The site posed a problem of mixed chemistry: its strands and loops presented valine, proline and methionine side chains among polar groups, acidic residues and exposed backbone. A binder had to cover the nonpolar surface while finding partners for any polar groups it shielded from water. The target was a putative carbonic anhydrase/acetyltransferase of the isoleucine patch superfamily, from Nitrososphaerota, and the sequence used may represent a single domain.

Target sequence: MITGFNGITPQIPSSTYVAHSADVIGNVVLGNDVSVWHNSVIRGDFNSIVVEDSSNIQDNSVLHVDSNEPLHIGTNTTIGHGCIIHGCTIGNSCLIGMGSLIMNRAMIGSNCIIGAGTLITQDTKIPDNSIVLGRPGKISKQISQSDLEYINSNAKAYVALKNKYLNQ

Starting design, an 85-residue minibinder: GLTNREYFEELPEEVKEKIRKMIKKVVEEKLKEKGISIDDEEAYKKQENRVFNVLVTLFRGEASMKGELTKEEQEETLKRAARLL

Predicted starting complex, target first:
Amino acid sequence: MITGFNGITPQIPSSTYVAHSADVIGNVVLGNDVSVWHNSVIRGDFNSIVVEDSSNIQDNSVLHVDSNEPLHIGTNTTIGHGCIIHGCTIGNSCLIGMGSLIMNRAMIGSNCIIGAGTLITQDTKIPDNSIVLGRPGKISKQISQSDLEYINSNAKAYVALKNKYLNQ
Amino acid sequence: GLTNREYFEELPEEVKEKIRKMIKKVVEEKLKEKGISIDDEEAYKKQENRVFNVLVTLFRGEASMKGELTKEEQEETLKRAARLL
């Protein structure tokens, strides 16, 4: 369901797909060509949530905030299945591996891969071009050209896929 | 952490004025698109609160990632935020 809270309704362009079973609530701005997949919850009640163009929020993911920690996700970024993304900043062209937990005031730069099941603790700062693994997450190595191609092709694939869902 | 209002109030006055100008521009454009008078105080305040939170959210996210933003980075960030609205 797409619903308002406190007189503020989500802003969702016609190019953006939101699955019927996803909930998008309150102060949420989705860019163009974003996709929000089944059973995901994006709840902008305590603060705002911004997801920029061509990003995808995969099945069963939770995007939430606290009154002092808004949530910002840049362009071309993939939030894998079953992630919990809370009150943080994620840059452009990132791949957040399925089952990751990213906590308040974490800051993930652009062109990053966060491995599946990674815990990014509060206030953690991950510079651009990093690969992070583990619980707690630690920088493993720098992004390669093939990693960048993988990140961008995945985002592009989800834009193409959501177009098929929009045309049903 | 800080609310978006608390964060905004701690910014240098020069930066706050840039944000205020962008808010006014975007709010007036949005109300015009809807055929609502800018003299409708309730509608203006509601739209202003929405625009304020988006602009400040992107601004503080960018500043958090890059540290202190240059004047050019401030302008680019605000234009990017406005484009989403």

All structures and outcomes described here were computed, and none was measured in an experiment.

In the starting design, helix 3 supplied most of the interface. Binder V54, T57, L58 and R60 covered target V29, V50, P70 and H72, while binder S64 and M65 lay around target T89 and M107. Binder R50 hydrogen-bonded to the backbone of target T9, and R80 on helix 4 formed a salt bridge with target E52. Each mutant carried substitutions in the binder and was compared with the running best from which it was made.

G1→Q, at the binder's N terminus, ranked worse than the starting design. The glycine had only grazed target N68 and E69, and the mutant could not be placed reliably, so the contacts did not explain the decline.

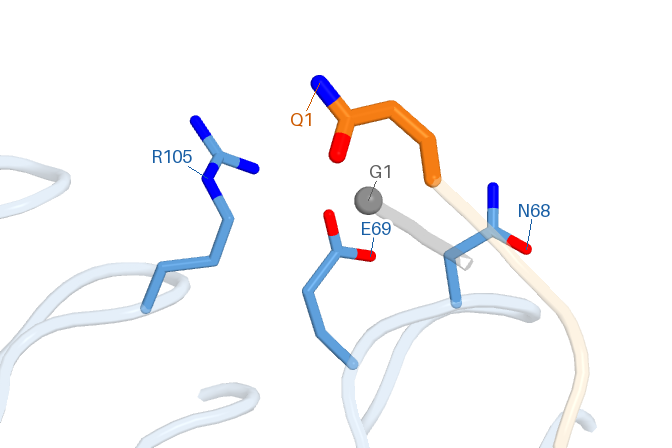
G1→Q near target N68, E69 and R105, with the old side chain in gray, the new one in orange and target residues in blue. Each close-up shows one of several predicted models, with close polar atoms joined by dashes; the discussion ignores those that don't recur across predictions.

With L58→V in helix 3, the modelled interface improved greatly. Valine rested against target V50 and H72, as leucine had, and binder V54 gained contact with target V50. The shorter side chain may have let the helix settle more closely against the strands. This mutant became the running best.

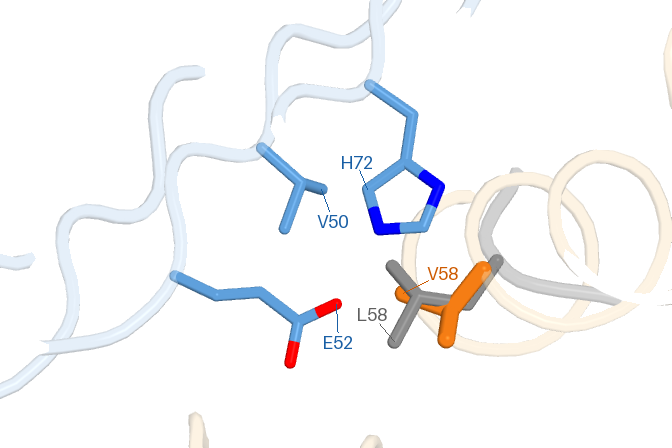
L58→V beside target V50, E52 and H72.

The combination of N49→V and M65→Y, both in helix 3, was predicted to bind far worse. Binder N49 had lightly brushed target I8, whereas M65 had lain against target T89, G91 and M107. No dependable binding arrangement emerged for the mutant. A rigid ring may have fitted poorly where flexible methionine had been, but the pair did not isolate either substitution.

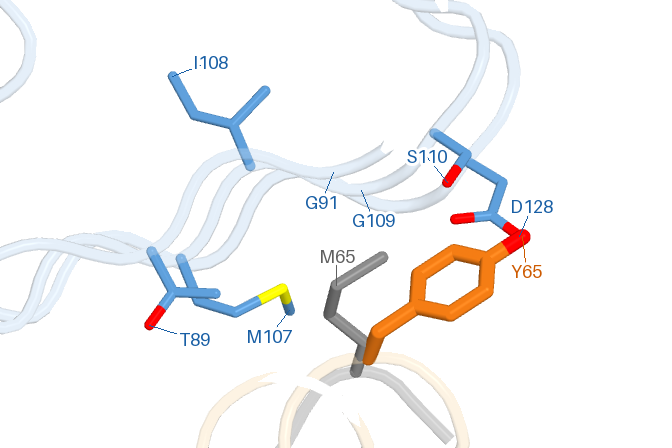
M65→Y laid onto the earlier design's pose, near target T89, G91 and M107.

Pairing N4→L in helix 1 with G61→H in helix 3 gave a mutant that ranked far worse. Both original residues had made only marginal contact, N4 with target N47, S48 and P70, and G61 with target H72 and T89. The mutant's position on the target was uncertain, leaving no new contacts to interpret.

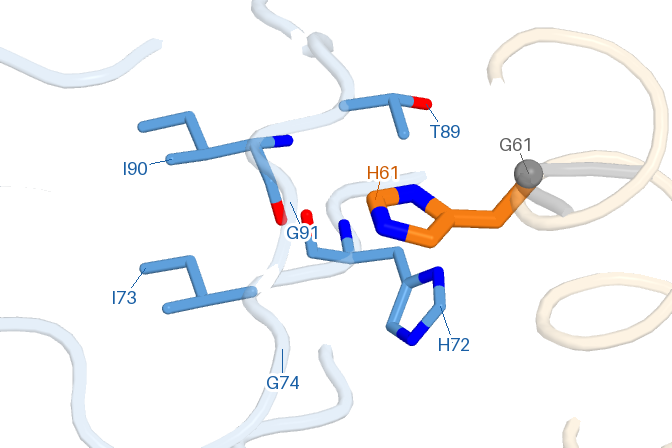
G61→H laid onto the earlier design's pose, near target H72, G74 and T89.

On its own, N4→L was predicted to boost binding. Leucine settled against the nonpolar ring of target P70, plausibly a better match than asparagine's amide. Binder R60 also gained a hydrogen bond to the backbone of target N68, although binder V54 lost contact with target V50 and binder T57 with target P70. L4 was carried forward. The result implicated G61→H in the preceding decline, perhaps because the helix left too little room for a histidine ring.

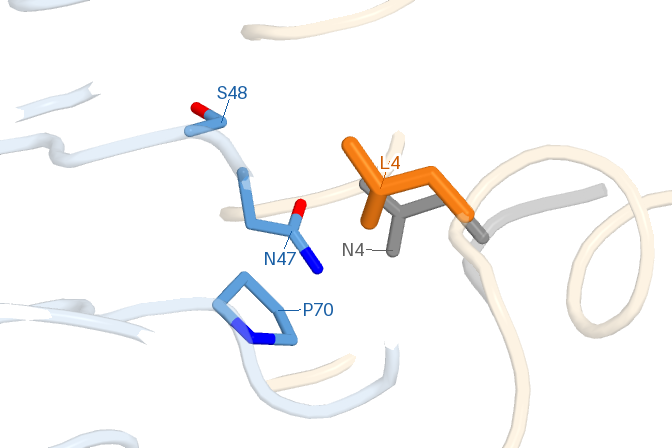
N4→L beside target N47, S48 and P70.

When the reversion L4→N was combined with S64→R in helix 3, the modelled interface deteriorated. Asparagine again only skimmed the surface around target P70, and binder T3 lost its backbone hydrogen bond to target N68. Arginine contacted target M107, as serine had. Giving up the favorable leucine could have accounted for the result, so the arginine's share was unresolved.

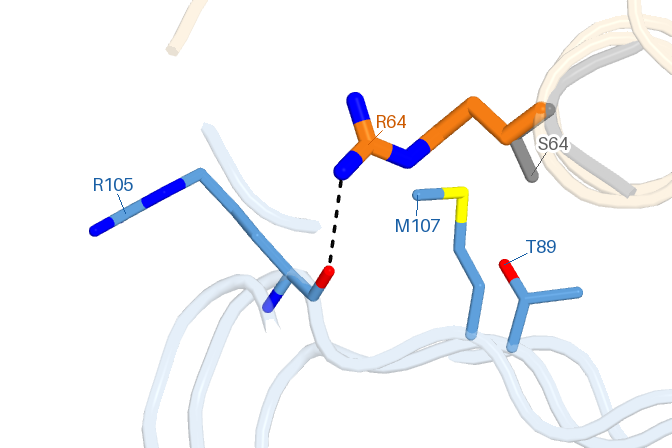
S64→R beside target T89, R105 and M107.

A mutant carrying S64→Y and, in helix 4, L84→K ranked worse. Tyrosine stayed against target M107 and added hydrogen bonds to the backbone of target M107 and I126. Lysine contacted target V29 and formed salt bridges with target E52 and D53, but lacked the backbone hydrogen bond that L84 had made to target Q11. Elsewhere, binder K46 gained contacts with target N6 and I8, while binder G1 and T3 lost their backbone hydrogen bonds to target N68, and binder T57 left target V50. These losses may have outweighed the new polar interactions, which generally contribute little when exposed to water.

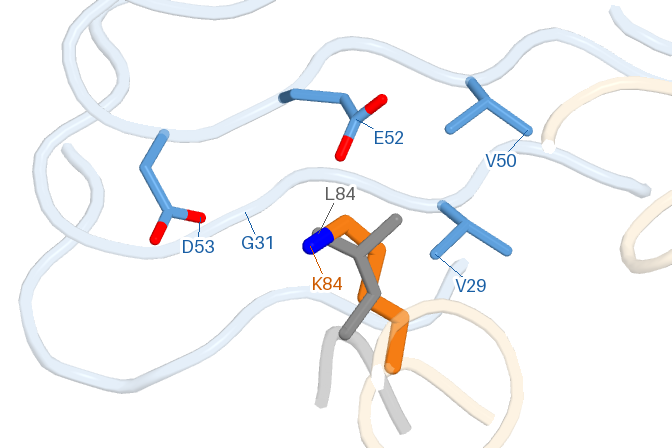
L84→K among target V29, V50, E52 and D53.

Together, T3→N in the N-terminal loop and M65→R in helix 3 were predicted to boost binding substantially. Binder residue 3 kept its backbone hydrogen bond to target N68. Arginine preserved methionine's contacts with target T89 and G91, extended them to I90 and I108, and hydrogen-bonded to target H72 and T89. Binder R50 also gained contact with target V29. A long aliphatic stem with a polar tip appeared well suited to the mixed surface around target T89, although neither substitution was tested alone. Both entered the running best.

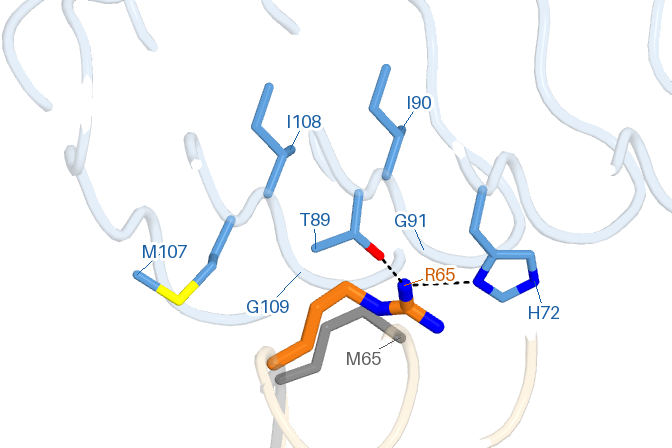
M65→R among target H72, T89, I90, G91 and I108.

R80→N in helix 4 caused the modelled interface to deteriorate sharply. Arginine had lain along target E52 and formed a salt bridge with it, and without it the binder had no well-defined placement. Asparagine is neutral and much shorter, so it probably supplied neither the charge nor the reach needed at this glutamate.

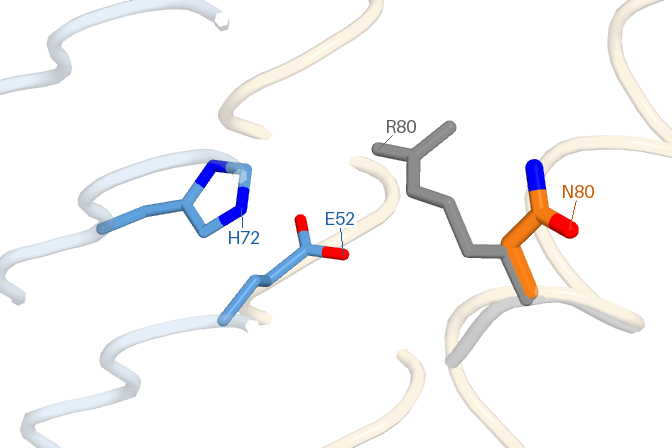
R80→N laid onto the earlier design's pose, near target E52 and H72.

Introduced alone, S64→R was predicted to diminish binding. Arginine retained contact with target M107, reached target R105, and hydrogen-bonded to target T89 and the R105 backbone. However, binder V58 lost contact with target V50, binder R65 lost contact with target I90, and binder R60 no longer bonded to the backbone of target N68. Accommodating the larger residue seemed to disturb the seating of helix 3.

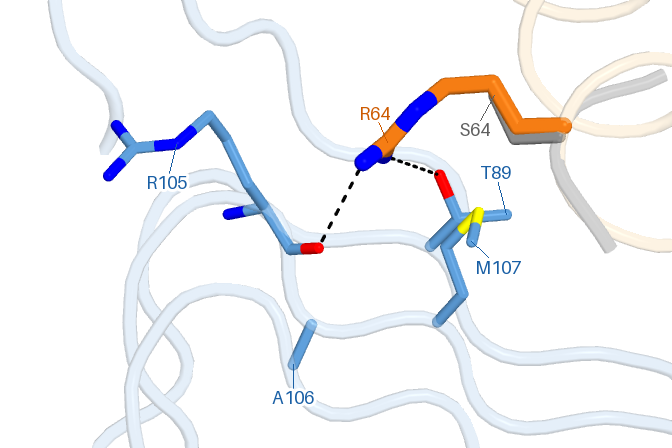
S64→R beside target T89, R105, A106 and M107.

The helix 3 pair N53→Q and G61→A ranked far worse. Glutamine hydrogen-bonded to target N27, which asparagine had scarcely reached. Alanine pressed against target H72 and T89, replacing glycine's backbone hydrogen bond to T89. Meanwhile, binder V58 separated from target V50 and H72, and binder R65 lost its hydrogen bond to that histidine. Even a methyl group may have wedged the helix away, consistent with the G61→H result, though a contribution from N53→Q could not be excluded.

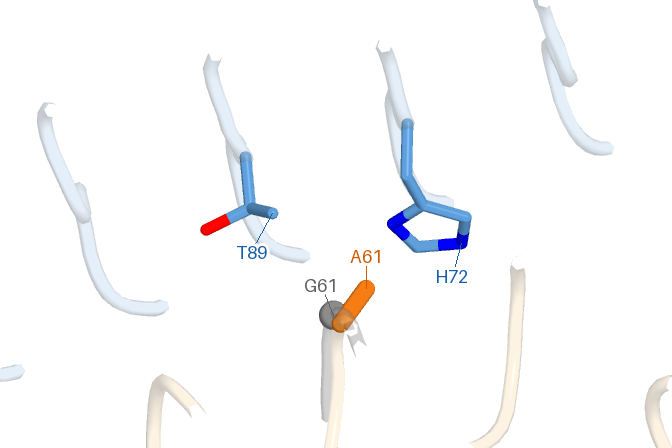
G61→A beside target H72 and T89.

With T57→L and R65→K, also in helix 3, the design was predicted to bind much worse. Threonine had hydrogen-bonded to target S48 while touching target V50, and arginine had bonded to target H72 and T89. The mutant gave no trustworthy geometry. Leucine lacks a hydroxyl and lysine lacks arginine's broad hydrogen-bonding group, so either substitution could have been responsible.

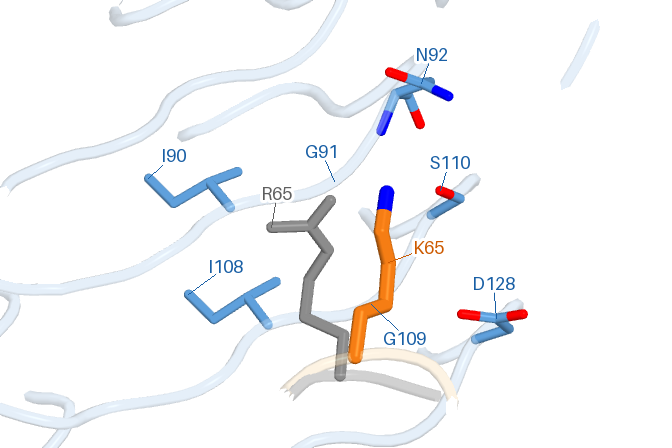
R65→K laid onto the earlier design's pose, near target I90, G91 and I108.

The modelled interface deteriorated severely with G1→L and R65→A. The binder shifted: residue 1 exchanged its backbone hydrogen bond to target N68 for contact with target G7 and T9, and residue 65 moved from the surface around target T89 to target S67. Binder V54 regained target V50, but binder N3, L4 and R50 lost their respective interactions with target N68, P70 and T9. Removing the arginine may have released an anchor, although its effect was not separated from that of the leucine.

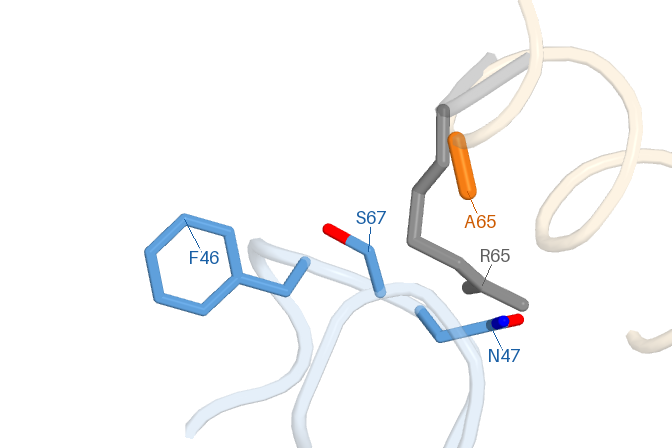
R65→A with the old binder laid onto the new pose, near target F46, N47 and S67.

L4→M in helix 1 left the ranking essentially unchanged. Methionine covered target P70 just as leucine had, suggesting that either nonpolar side chain could serve there. The running best retained L4.

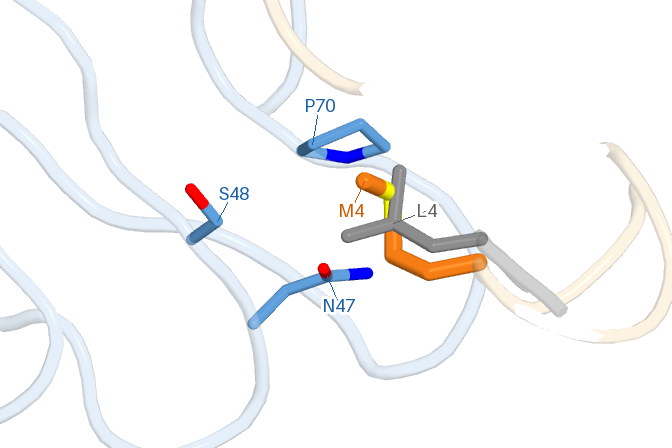
L4→M beside target N47, S48 and P70.

R50→Y in helix 3 was predicted to diminish binding markedly. Tyrosine kept the contact with target V29, added one with target I8 and hydrogen-bonded to target Q11, but arginine's bond to the backbone of target T9 disappeared. That bond, or the positive charge that accompanied it, apparently mattered more than the ring's added contacts.

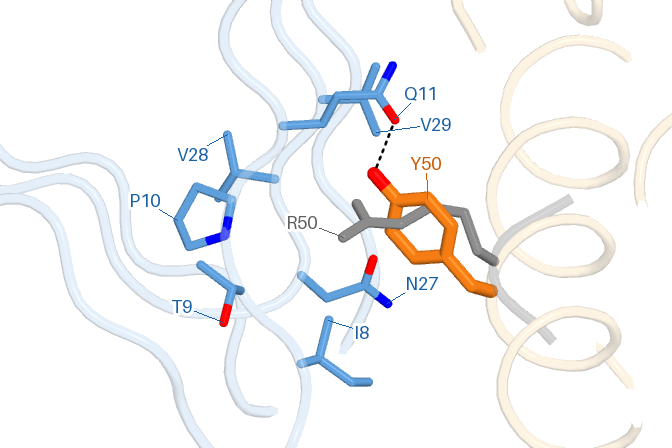
R50→Y among target I8, T9, Q11 and V29.

The single mutant N49→V ranked about the same as the running best and was not retained. Neither residue made persistent contact with the target from this part of helix 3. This indifference pointed to M65→Y as the likelier cause of the decline when the two were combined, although that mutant had a different background.

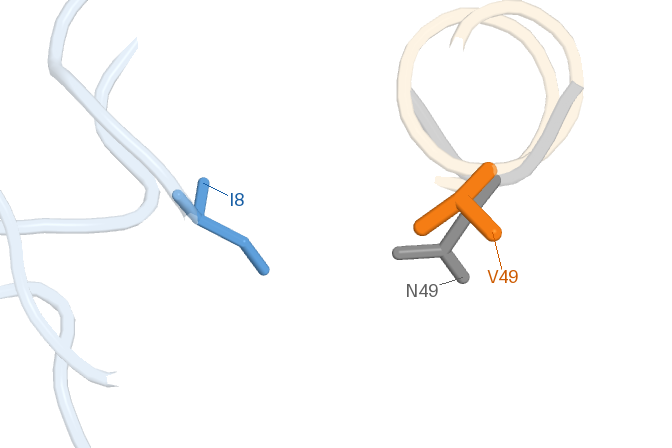
N49→V near target I8.

Combining R50→S with R65→S produced a mutant that ranked far worse. The arginines had engaged separate parts of the site, R50 at target T9 and V29, and R65 around target H72 and T89. No reliable complex was obtained with the serines, which were probably too short to span either gap. Their individual effects remained unresolved.

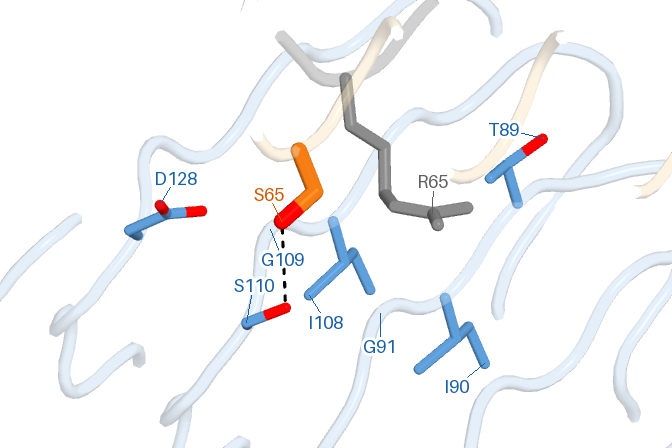
R65→S laid onto the earlier design's pose, near target T89, I90, G91 and I108.

The best design overall carried T3→N, N4→L, L58→V and M65→R. It ranked far better than the starting design, and its interface was predicted with confidence.

Final sequence: GLNLREYFEELPEEVKEKIRKMIKKVVEEKLKEKGISIDDEEAYKKQENRVFNVLVTVFRGEASRKGELTKEEQEETLKRAARLL

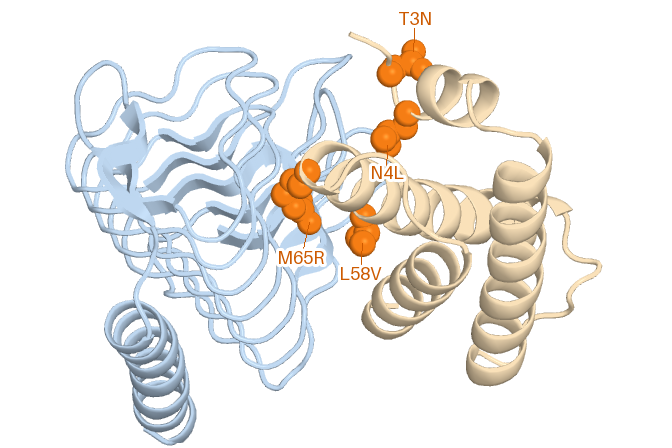
The whole final complex, with the target in pale blue, the binder in pale orange and side chains that differ from the start as orange spheres.

Taken together, the predictions favored a closely seated helix 3 with compact residues at its center: valine at binder position 58 against target V50 and H72, alongside the retained V54, T57 and G61. Around this center they favored arginines, with binder R50 reaching the backbone of target T9, binder R65 bonding to target H72 and T89, and binder R80 pairing with target E52. At binder position 4, leucine or methionine suited target P70, while the nearby N-terminal backbone bonded to target N68. The predictions argued against replacing those arginines or G1 and against enlarging S64, and, on the evidence of paired substitutions, against adding a side chain at G61 or an aromatic ring at binder position 65. New hydrogen bonds and salt bridges were generally not favored when they came at the expense of these established contacts.